# Designing a nanobody against the bacterial toxin Y4kP

Target, toxin Y4kP: MKIEWLPVAEKNRASQLAYVAERNLWAAIDMGDAIEAAVERLVEHPHIGRLGRREGTRELVVVGTPYVIAYRIESETVVILRLLHGAQRWPRRL

Starting nanobody, numbered sequentially along the chain: QVQLVESGGGPVEAGGSLRLSCAASGRTYLIAFMAWFRQAPGKEREFLSVLRLSTGEPSIADSVKGRFTMSRDPAKITVYLQMNGLKPEDTAVYYCAASTTWRARPSPSPSAYSDWGQGTQVTVSS

Computed backbone of the complex, before any changes:
């Protein structure tokens, strides 16, 4: 499977990592690695995420973090739609 | 944007040792890998080593395995290249590089690295 990150999802990642880094730089680096590991699991097993809150989407919890990857599967590509805090208000569309 | 500054280069006698440092600043939380390359006059950049920043796990090029090692500082975003048993053919400008690409695996290709230092000269006399 290929991975594609929407621009908004890249921005989500950068913002979340910057926020964590202000408090603990090494925690931010560890979180970046956790996100990468979660995406790697989607390369091998794209259907492991639960069915998402929006039709046609799936959600995968990033282990060891409060964050959720919202994604969809298009042909041979996993499209990363968002990286969201699990307690946040979910966007109306992905 | 990540800024990289190498230090520790200079002249050294054959058989000697030298430790290079590369300090990262800026948006360092985006760094996945840090790597060392070198470039001798008239040659292309040569991959030496790469380290996954989150784990500190290094990979060393076969050409320098056993002589060069790479490590990271546990307290700050700094990586080191320890060079032992130096030879005149190790004379080159040594570069530090960083990759902020999400899905990059460790790579020996210079094109995999988004940010580069200015380089530090190592000169090994016989």
């Amino acid at each position: 499977m290929k991975i594609e990150w929407l621009p908004v999802a890249e921005k989500n990642r950068a913002s979340q990592l910057a926020y964590v880094a202000e408090r603990n730089l090494w925690a931010a680096i560890d979180m970046g690695d956790a996100i990468e590991a979660a995406v790697e699991r989607l390369v091998e097993h794209p259907h492991i995420g639960r069915l998402g809150r929006r039709e046609g989407t799936r959600e995968l919890v990033v282990v060891g973090t409060p964050y959720v990857i919202a994604y969809r599967i298009e042909s041979e590509t996993v499209v990363i739609l968002r990286l969201l805090h699990g307690a946040q208000r979910w966007p109306r569309r992905l | 944007q990540v800024q990289l500054v190498e230090s520790g280069g200079g002249p050294v006698e054959a058989g000697g040792s030298l430790r290079l440092s590369c300090a990262a600043s800026g948006r360092t939380y985006l760094i996945a890998f840090m790597a060392w390359f070198r470039q001798a006059p008239g040659k292309e950049r040569e991959f030496l080593s790469v380290l996954r920043l989150s784990t500190g796990e290094p990979s060393i090029a076969d050409s320098v395995k056993g002589r060069f090692t790479m490590s990271r500082d546990p307290a700050k975003i700094t990586v080191y290249l320890q060079m032992n048993g130096l030879k005149p053919e190790d004379t080159a400008v040594y570069y530090c590089a960083a990759s902020t690409t999400w899905r990059a695996r460790p790579s020996p290709s210079p094109s995999a690295y988004s940010d580069w230092g200015q380089g530090t000269q190592v000169t090994v006399s016989s």

All structures and binding outcomes here are computed predictions, not experimental measurements.

## Trial 1

The starting binder, our first template, receives R to L at position 103 and A to Y at position 104. Both original CDR3 residues only graze target E36. The pair is predicted to be beneficial and becomes the template. L103 makes no lasting contact, while Y104 rests against target E40 and V43, suggesting that the ring reaches surface that alanine cannot.

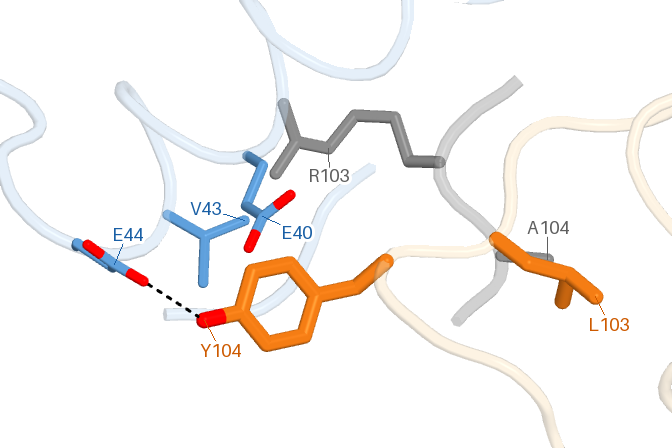
R to L at position 103 and A to Y at position 104, with old side chains gray, new ones orange, and target E40, V43 and E44 blue. Each close-up shows one of several predicted models, with close polar atoms joined by dashes; a bond that most other predictions lack is treated as absent in the text.

## Trial 2

The mutations are Y to A at position 29 and W to Y at position 102. In CDR1, Y29 covers target L17, A18 and A21; in CDR3, W102 contacts target I3, W5, E36 and V39. This variant is expected to be a far weaker binder. It has no reliable pose, perhaps because both mutations shrink hydrophobic contacts.

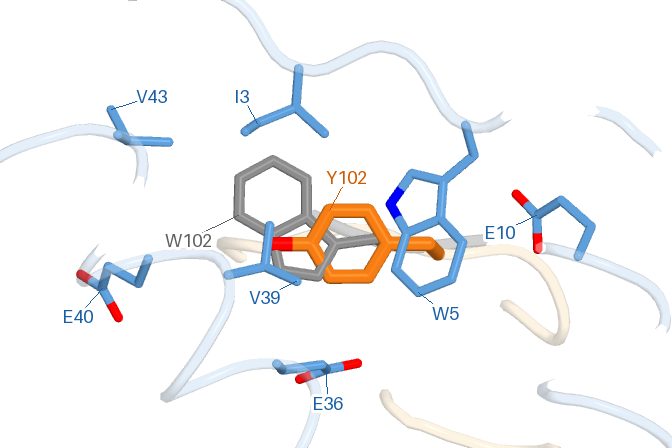
W to Y at position 102, near target I3, W5, E36 and V39.

## Trial 3

W to M at position 102 alone replaces the indole lying against target I3, W5, E36 and V39. The mutation is computed to be favorable and enters the template. M102 retains target W5 and E36 but exchanges the others for R13 and I35. Its flexibility may let it settle differently between strand and helices.

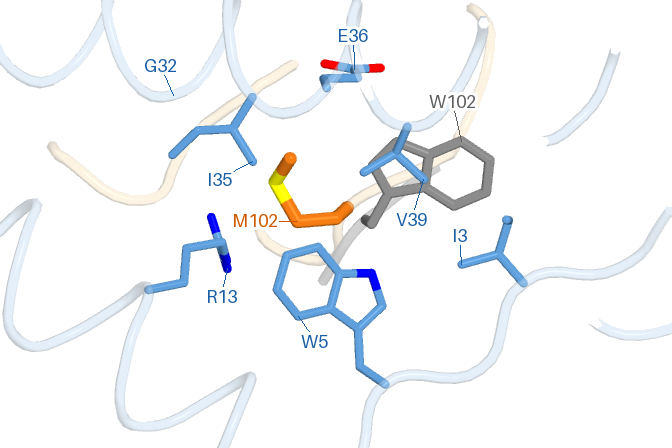
W to M at position 102, among target W5, R13, I35 and E36.

## Trial 4

R to H at position 52 and L to M at position 53, both in CDR2, accompany M to V at position 102. R52 forms salt bridges with target D33 and E36, L53 contacts target W26 and I29, and M102 lies against target W5 and its neighbors. The combination is predicted to destabilize the complex greatly. No dependable pose emerges; losing arginine's charge beside two acids is one possible cause.

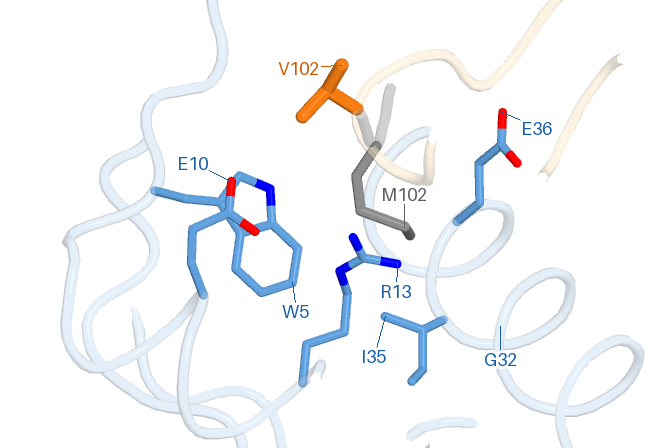
M to V at position 102, overlaid near target W5, R13, I35 and E36.

## Trial 5

Next come L to T at position 30 and Y to F at position 104. L30 sits against target A14, while Y104 now only brushes target E36. The result is far inferior by the score. With no trustworthy pose, these modest contacts leave the large drop unexplained.

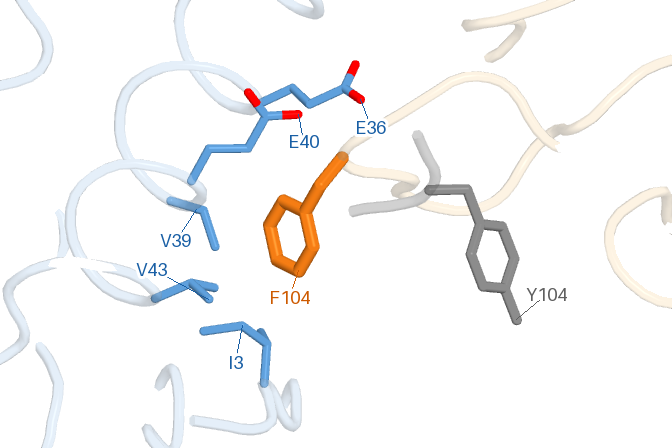
Y to F at position 104, overlaid near target I3, E36, E40 and V43.

## Trial 6

This trial combines F to Y at position 33, L to V at position 53 and M to E at position 102. F33 skims target E36, L53 meets target W26 and I29, and M102 contacts target W5, R13, I35 and E36. The set is predicted to be strongly deleterious. The pose is uncertain, but a carboxylate near target E36 could be repelled.

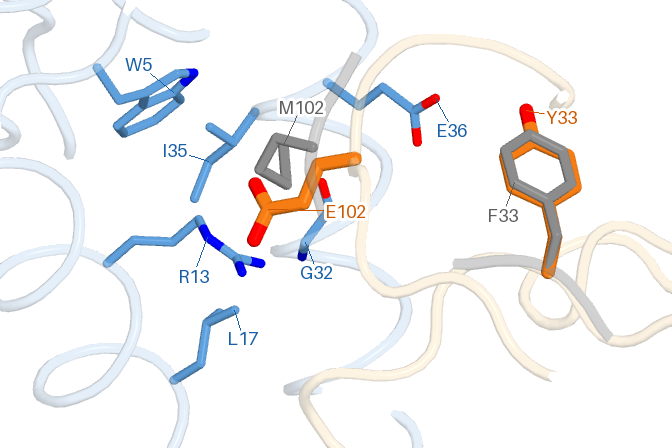
M to E at position 102 and F to Y at position 33, overlaid near target W5, R13 and E36.

## Trial 7

A to T at position 32 enlarges a CDR1 residue that scarcely reaches target E36. The variant is expected to be a weaker binder. T32 now presses against E36, and binder Y104 gains target I3, so the contacts do not explain the decline.

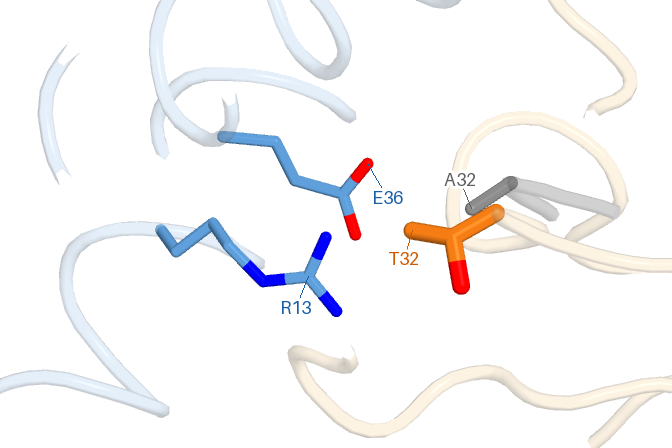
A to T at position 32, beside target R13 and E36.

## Trial 8

F to Y at position 33 and Y to A at position 104 alter two residues in marginal contact with target E36. Together they are computed to be unfavorable. Y33 gains a hydrogen bond to E36, but A104 has no stable contact and binder L53 loses target I29. Lost packing may outweigh the new bond.

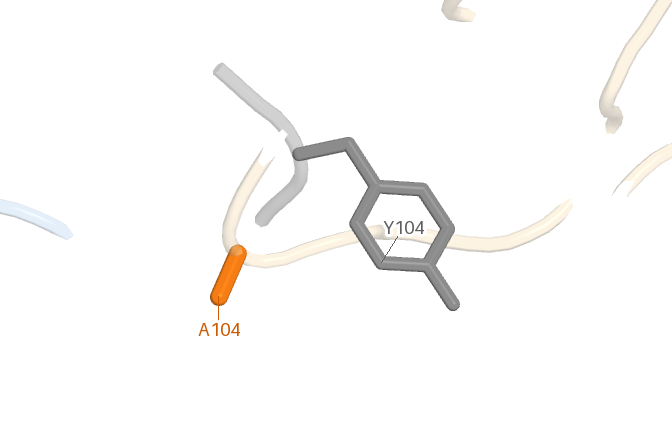
Y to A at position 104, with no target residue near enough to draw.

## Trial 9

Y to R at position 29 comes with S to D at position 54. Y29 covers target L17, A18 and A21, and S54 hydrogen-bonds to target D33. A much weaker binder is expected. No convincing pose is found; charge on a nonpolar patch and an acid facing D33 are both plausible liabilities.

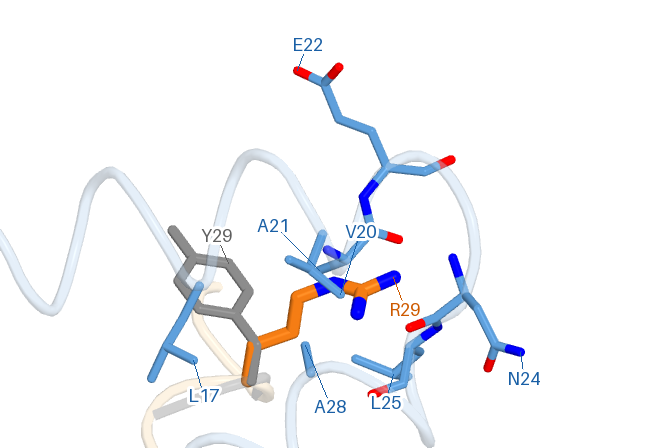
Y to R at position 29, overlaid near target L17, A21 and L25.

## Trial 10

The mutations are L to F at position 30, M to Y at position 102 and L to A at position 103. L30 contacts target A14, M102 sits among target W5, R13, I35 and E36, and L103 grazes that same glutamate. By the score, the variant is far inferior. It cannot be placed reliably, and the new rings may fit poorly, though no mutation is isolated.

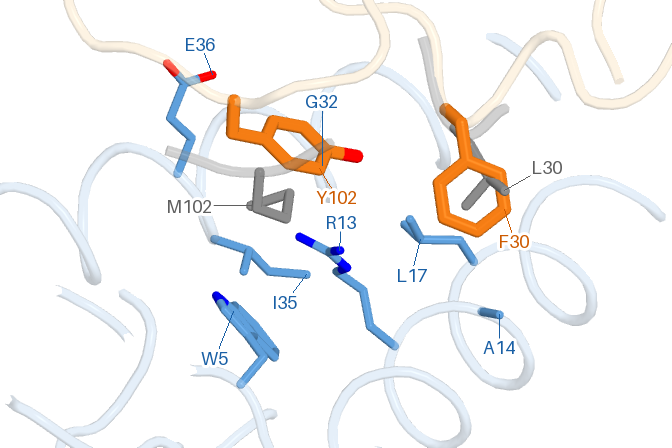
M to Y at position 102 and L to F at position 30, near target W5, R13 and A14.

## Trial 11

Y to A at position 29, now alone, removes the ring covering target L17, A18 and A21. This is predicted to destabilize the complex severely. No credible pose remains, suggesting that Y29 anchors the binder on this helix. The mutation could account for trial 2 by itself.

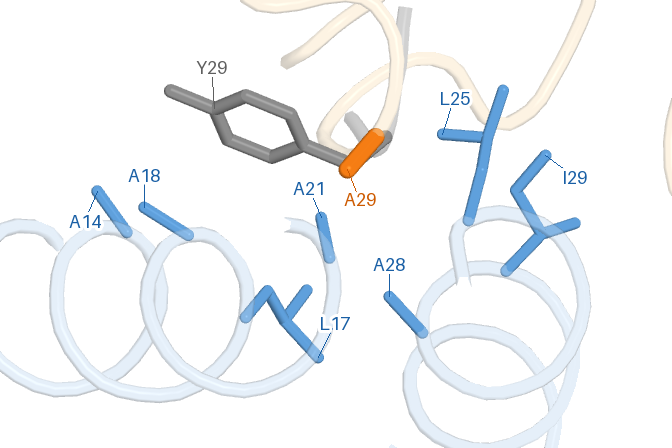
Y to A at position 29, facing target L17, A18 and A21.

## Trial 12

L to I at position 53 shifts the branch point of a side chain touching target W26 and I29. The mutation is predicted to be neutral, and the template keeps leucine. Both contacts persist, binder A75 adds a backbone hydrogen bond to target W26, and binder Y104 reaches target I3. The two isomers apparently serve about equally.

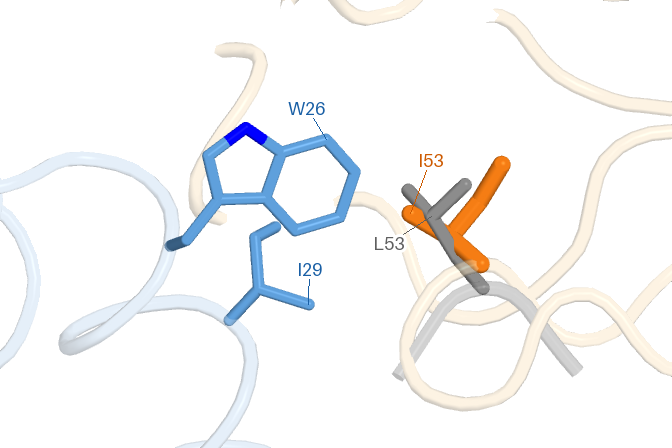
L to I at position 53, beside target W26 and I29.

## Trial 13

L to Y at position 53 joins Y to F at position 104. L53 lies against target W26 and I29, and Y104 skims target E36. The pair is predicted to be deleterious. Neither new residue holds a contact. Binder Y29 gains target L25, but binder R52 and R72 lose target D33 and W26, respectively. A bulky ring at position 53 may displace CDR2.

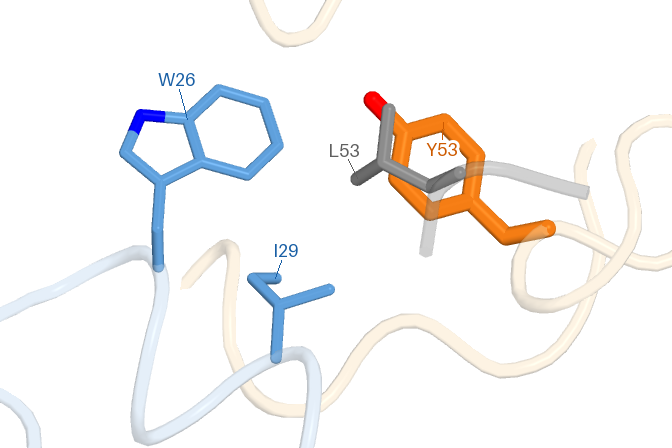
L to Y at position 53, beside target W26 and I29.

## Trial 14

A to V at position 32 is paired with T to I at position 100. A32 brushes target E36, and T100 makes a backbone hydrogen bond to target R13. The outcome is computed to be unfavorable. That bond survives and V32 grazes target R13 and E36, but binder R52 loses target D33, and binder L53 loses target W26 and I29. The added bulk may shift the neighboring loop.

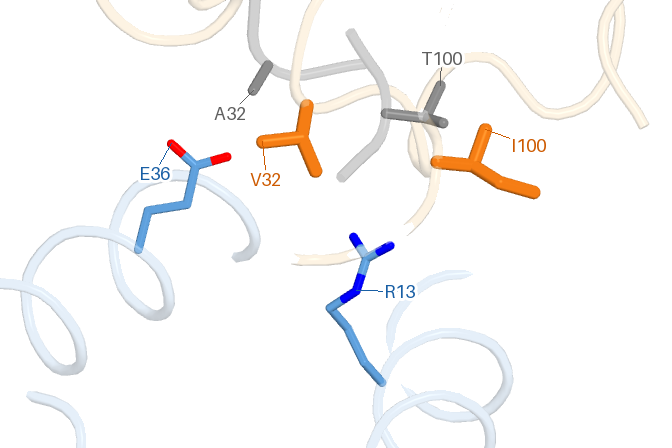
T to I at position 100 and A to V at position 32, near target R13 and E36.

## Trial 15

Y to L at position 29 offers target L17, A18 and A21 an aliphatic side chain in place of the ring. The variant is expected to be a far weaker binder. It has no dependable pose, so hydrophobicity alone seems insufficient; tyrosine's reach or flat face may matter.

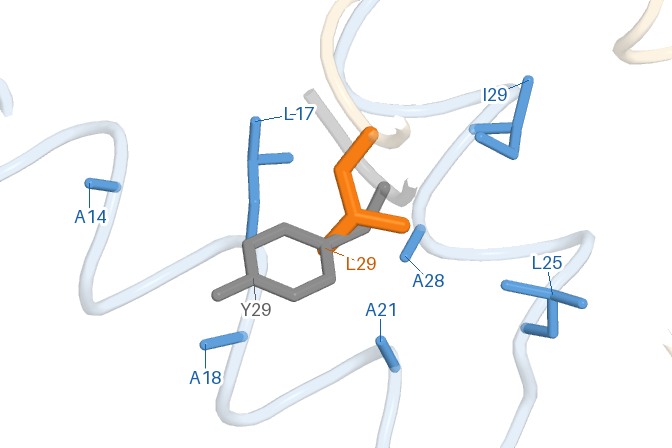
Y to L at position 29, facing target L17, A18 and A21.

## Trial 16

Y to K at position 29 and S to E at position 54 replace the ring on target L17, A18 and A21 and the hydrogen bond to target D33. They are predicted to be highly deleterious. The pose is unresolved, and as in trial 9, ring loss and acid repulsion may both contribute.

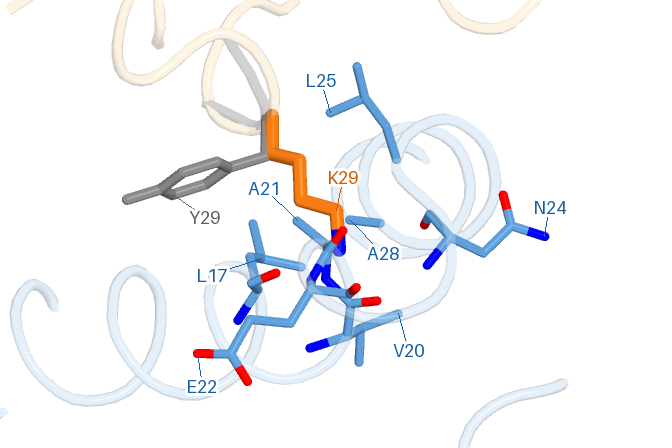
Y to K at position 29, overlaid near target L17, A21 and L25.

## Trial 17

This trial combines A to T at position 32, S to R at position 54 and M to W at position 102. A32 grazes target E36, S54 hydrogen-bonds to target D33, and M102 contacts target W5, R13, I35 and E36. The combination is predicted to stabilize the complex greatly and becomes the template.

R54 lies along target D33, E36 and A37 and forms salt bridges with E36 and E40. W102 contacts target W5, E36 and V39, with a backbone hydrogen bond to E10, while T32 only brushes target R13 and E36. Binder Y29 gains target A28 and I29, although binder R52 loses target D33 and binder L53 loses both partners.

A second arginine facing the acidic helix is an attractive explanation, especially since T32 and W102 are each inferior in earlier single comparisons. R54 is never tested alone, however, so the credit belongs to the combination.

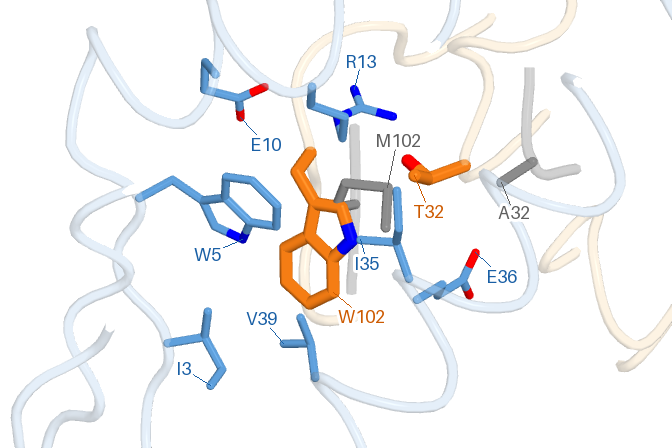
M to W at position 102 and A to T at position 32, near target W5, E10, R13 and E36.

## What the target wants

The best design comes from trial 17 and is far superior to the start by the score, with a confidently modelled interface. It carries the new residues T32, R54, L103 and Y104.

Final sequence: QVQLVESGGGPVEAGGSLRLSCAASGRTYLITFMAWFRQAPGKEREFLSVLRLRTGEPSIADSVKGRFTMSRDPAKITVYLQMNGLKPEDTAVYYCAASTTWLYRPSPSPSAYSDWGQGTQVTVSS

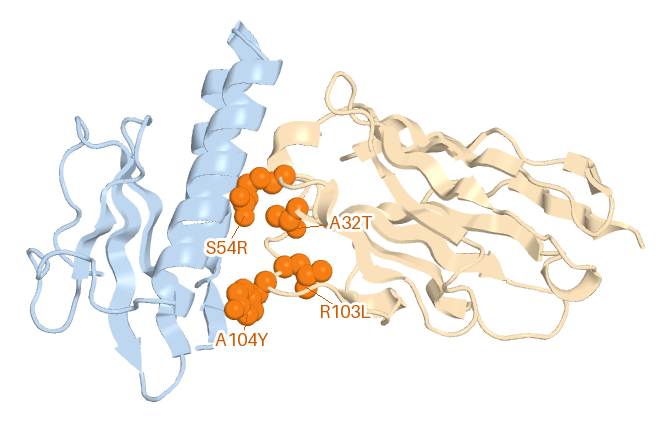
The final complex, with the target pale blue, the binder pale orange and side chains that differ from the start as orange spheres.

The predictions favor tyrosine at binder position 29, spread over the nonpolar patch around target L17, A18 and A21. They favor arginines at positions 52 and 54 facing target E36 and E40, and a large hydrophobic residue at position 102 against target W5, either methionine or tryptophan depending on context.

Around these, binder Y104 covers target I3 and V43, and framework I77 covers target W26 and I29. Binder L30 and T100 make backbone hydrogen bonds to target R13.

The predictions argue against replacing Y29, even with leucine. Less directly, because the evidence comes from combined mutations, they disfavor acids at positions 54 and 102, loss of R52, and an aromatic ring at position 53.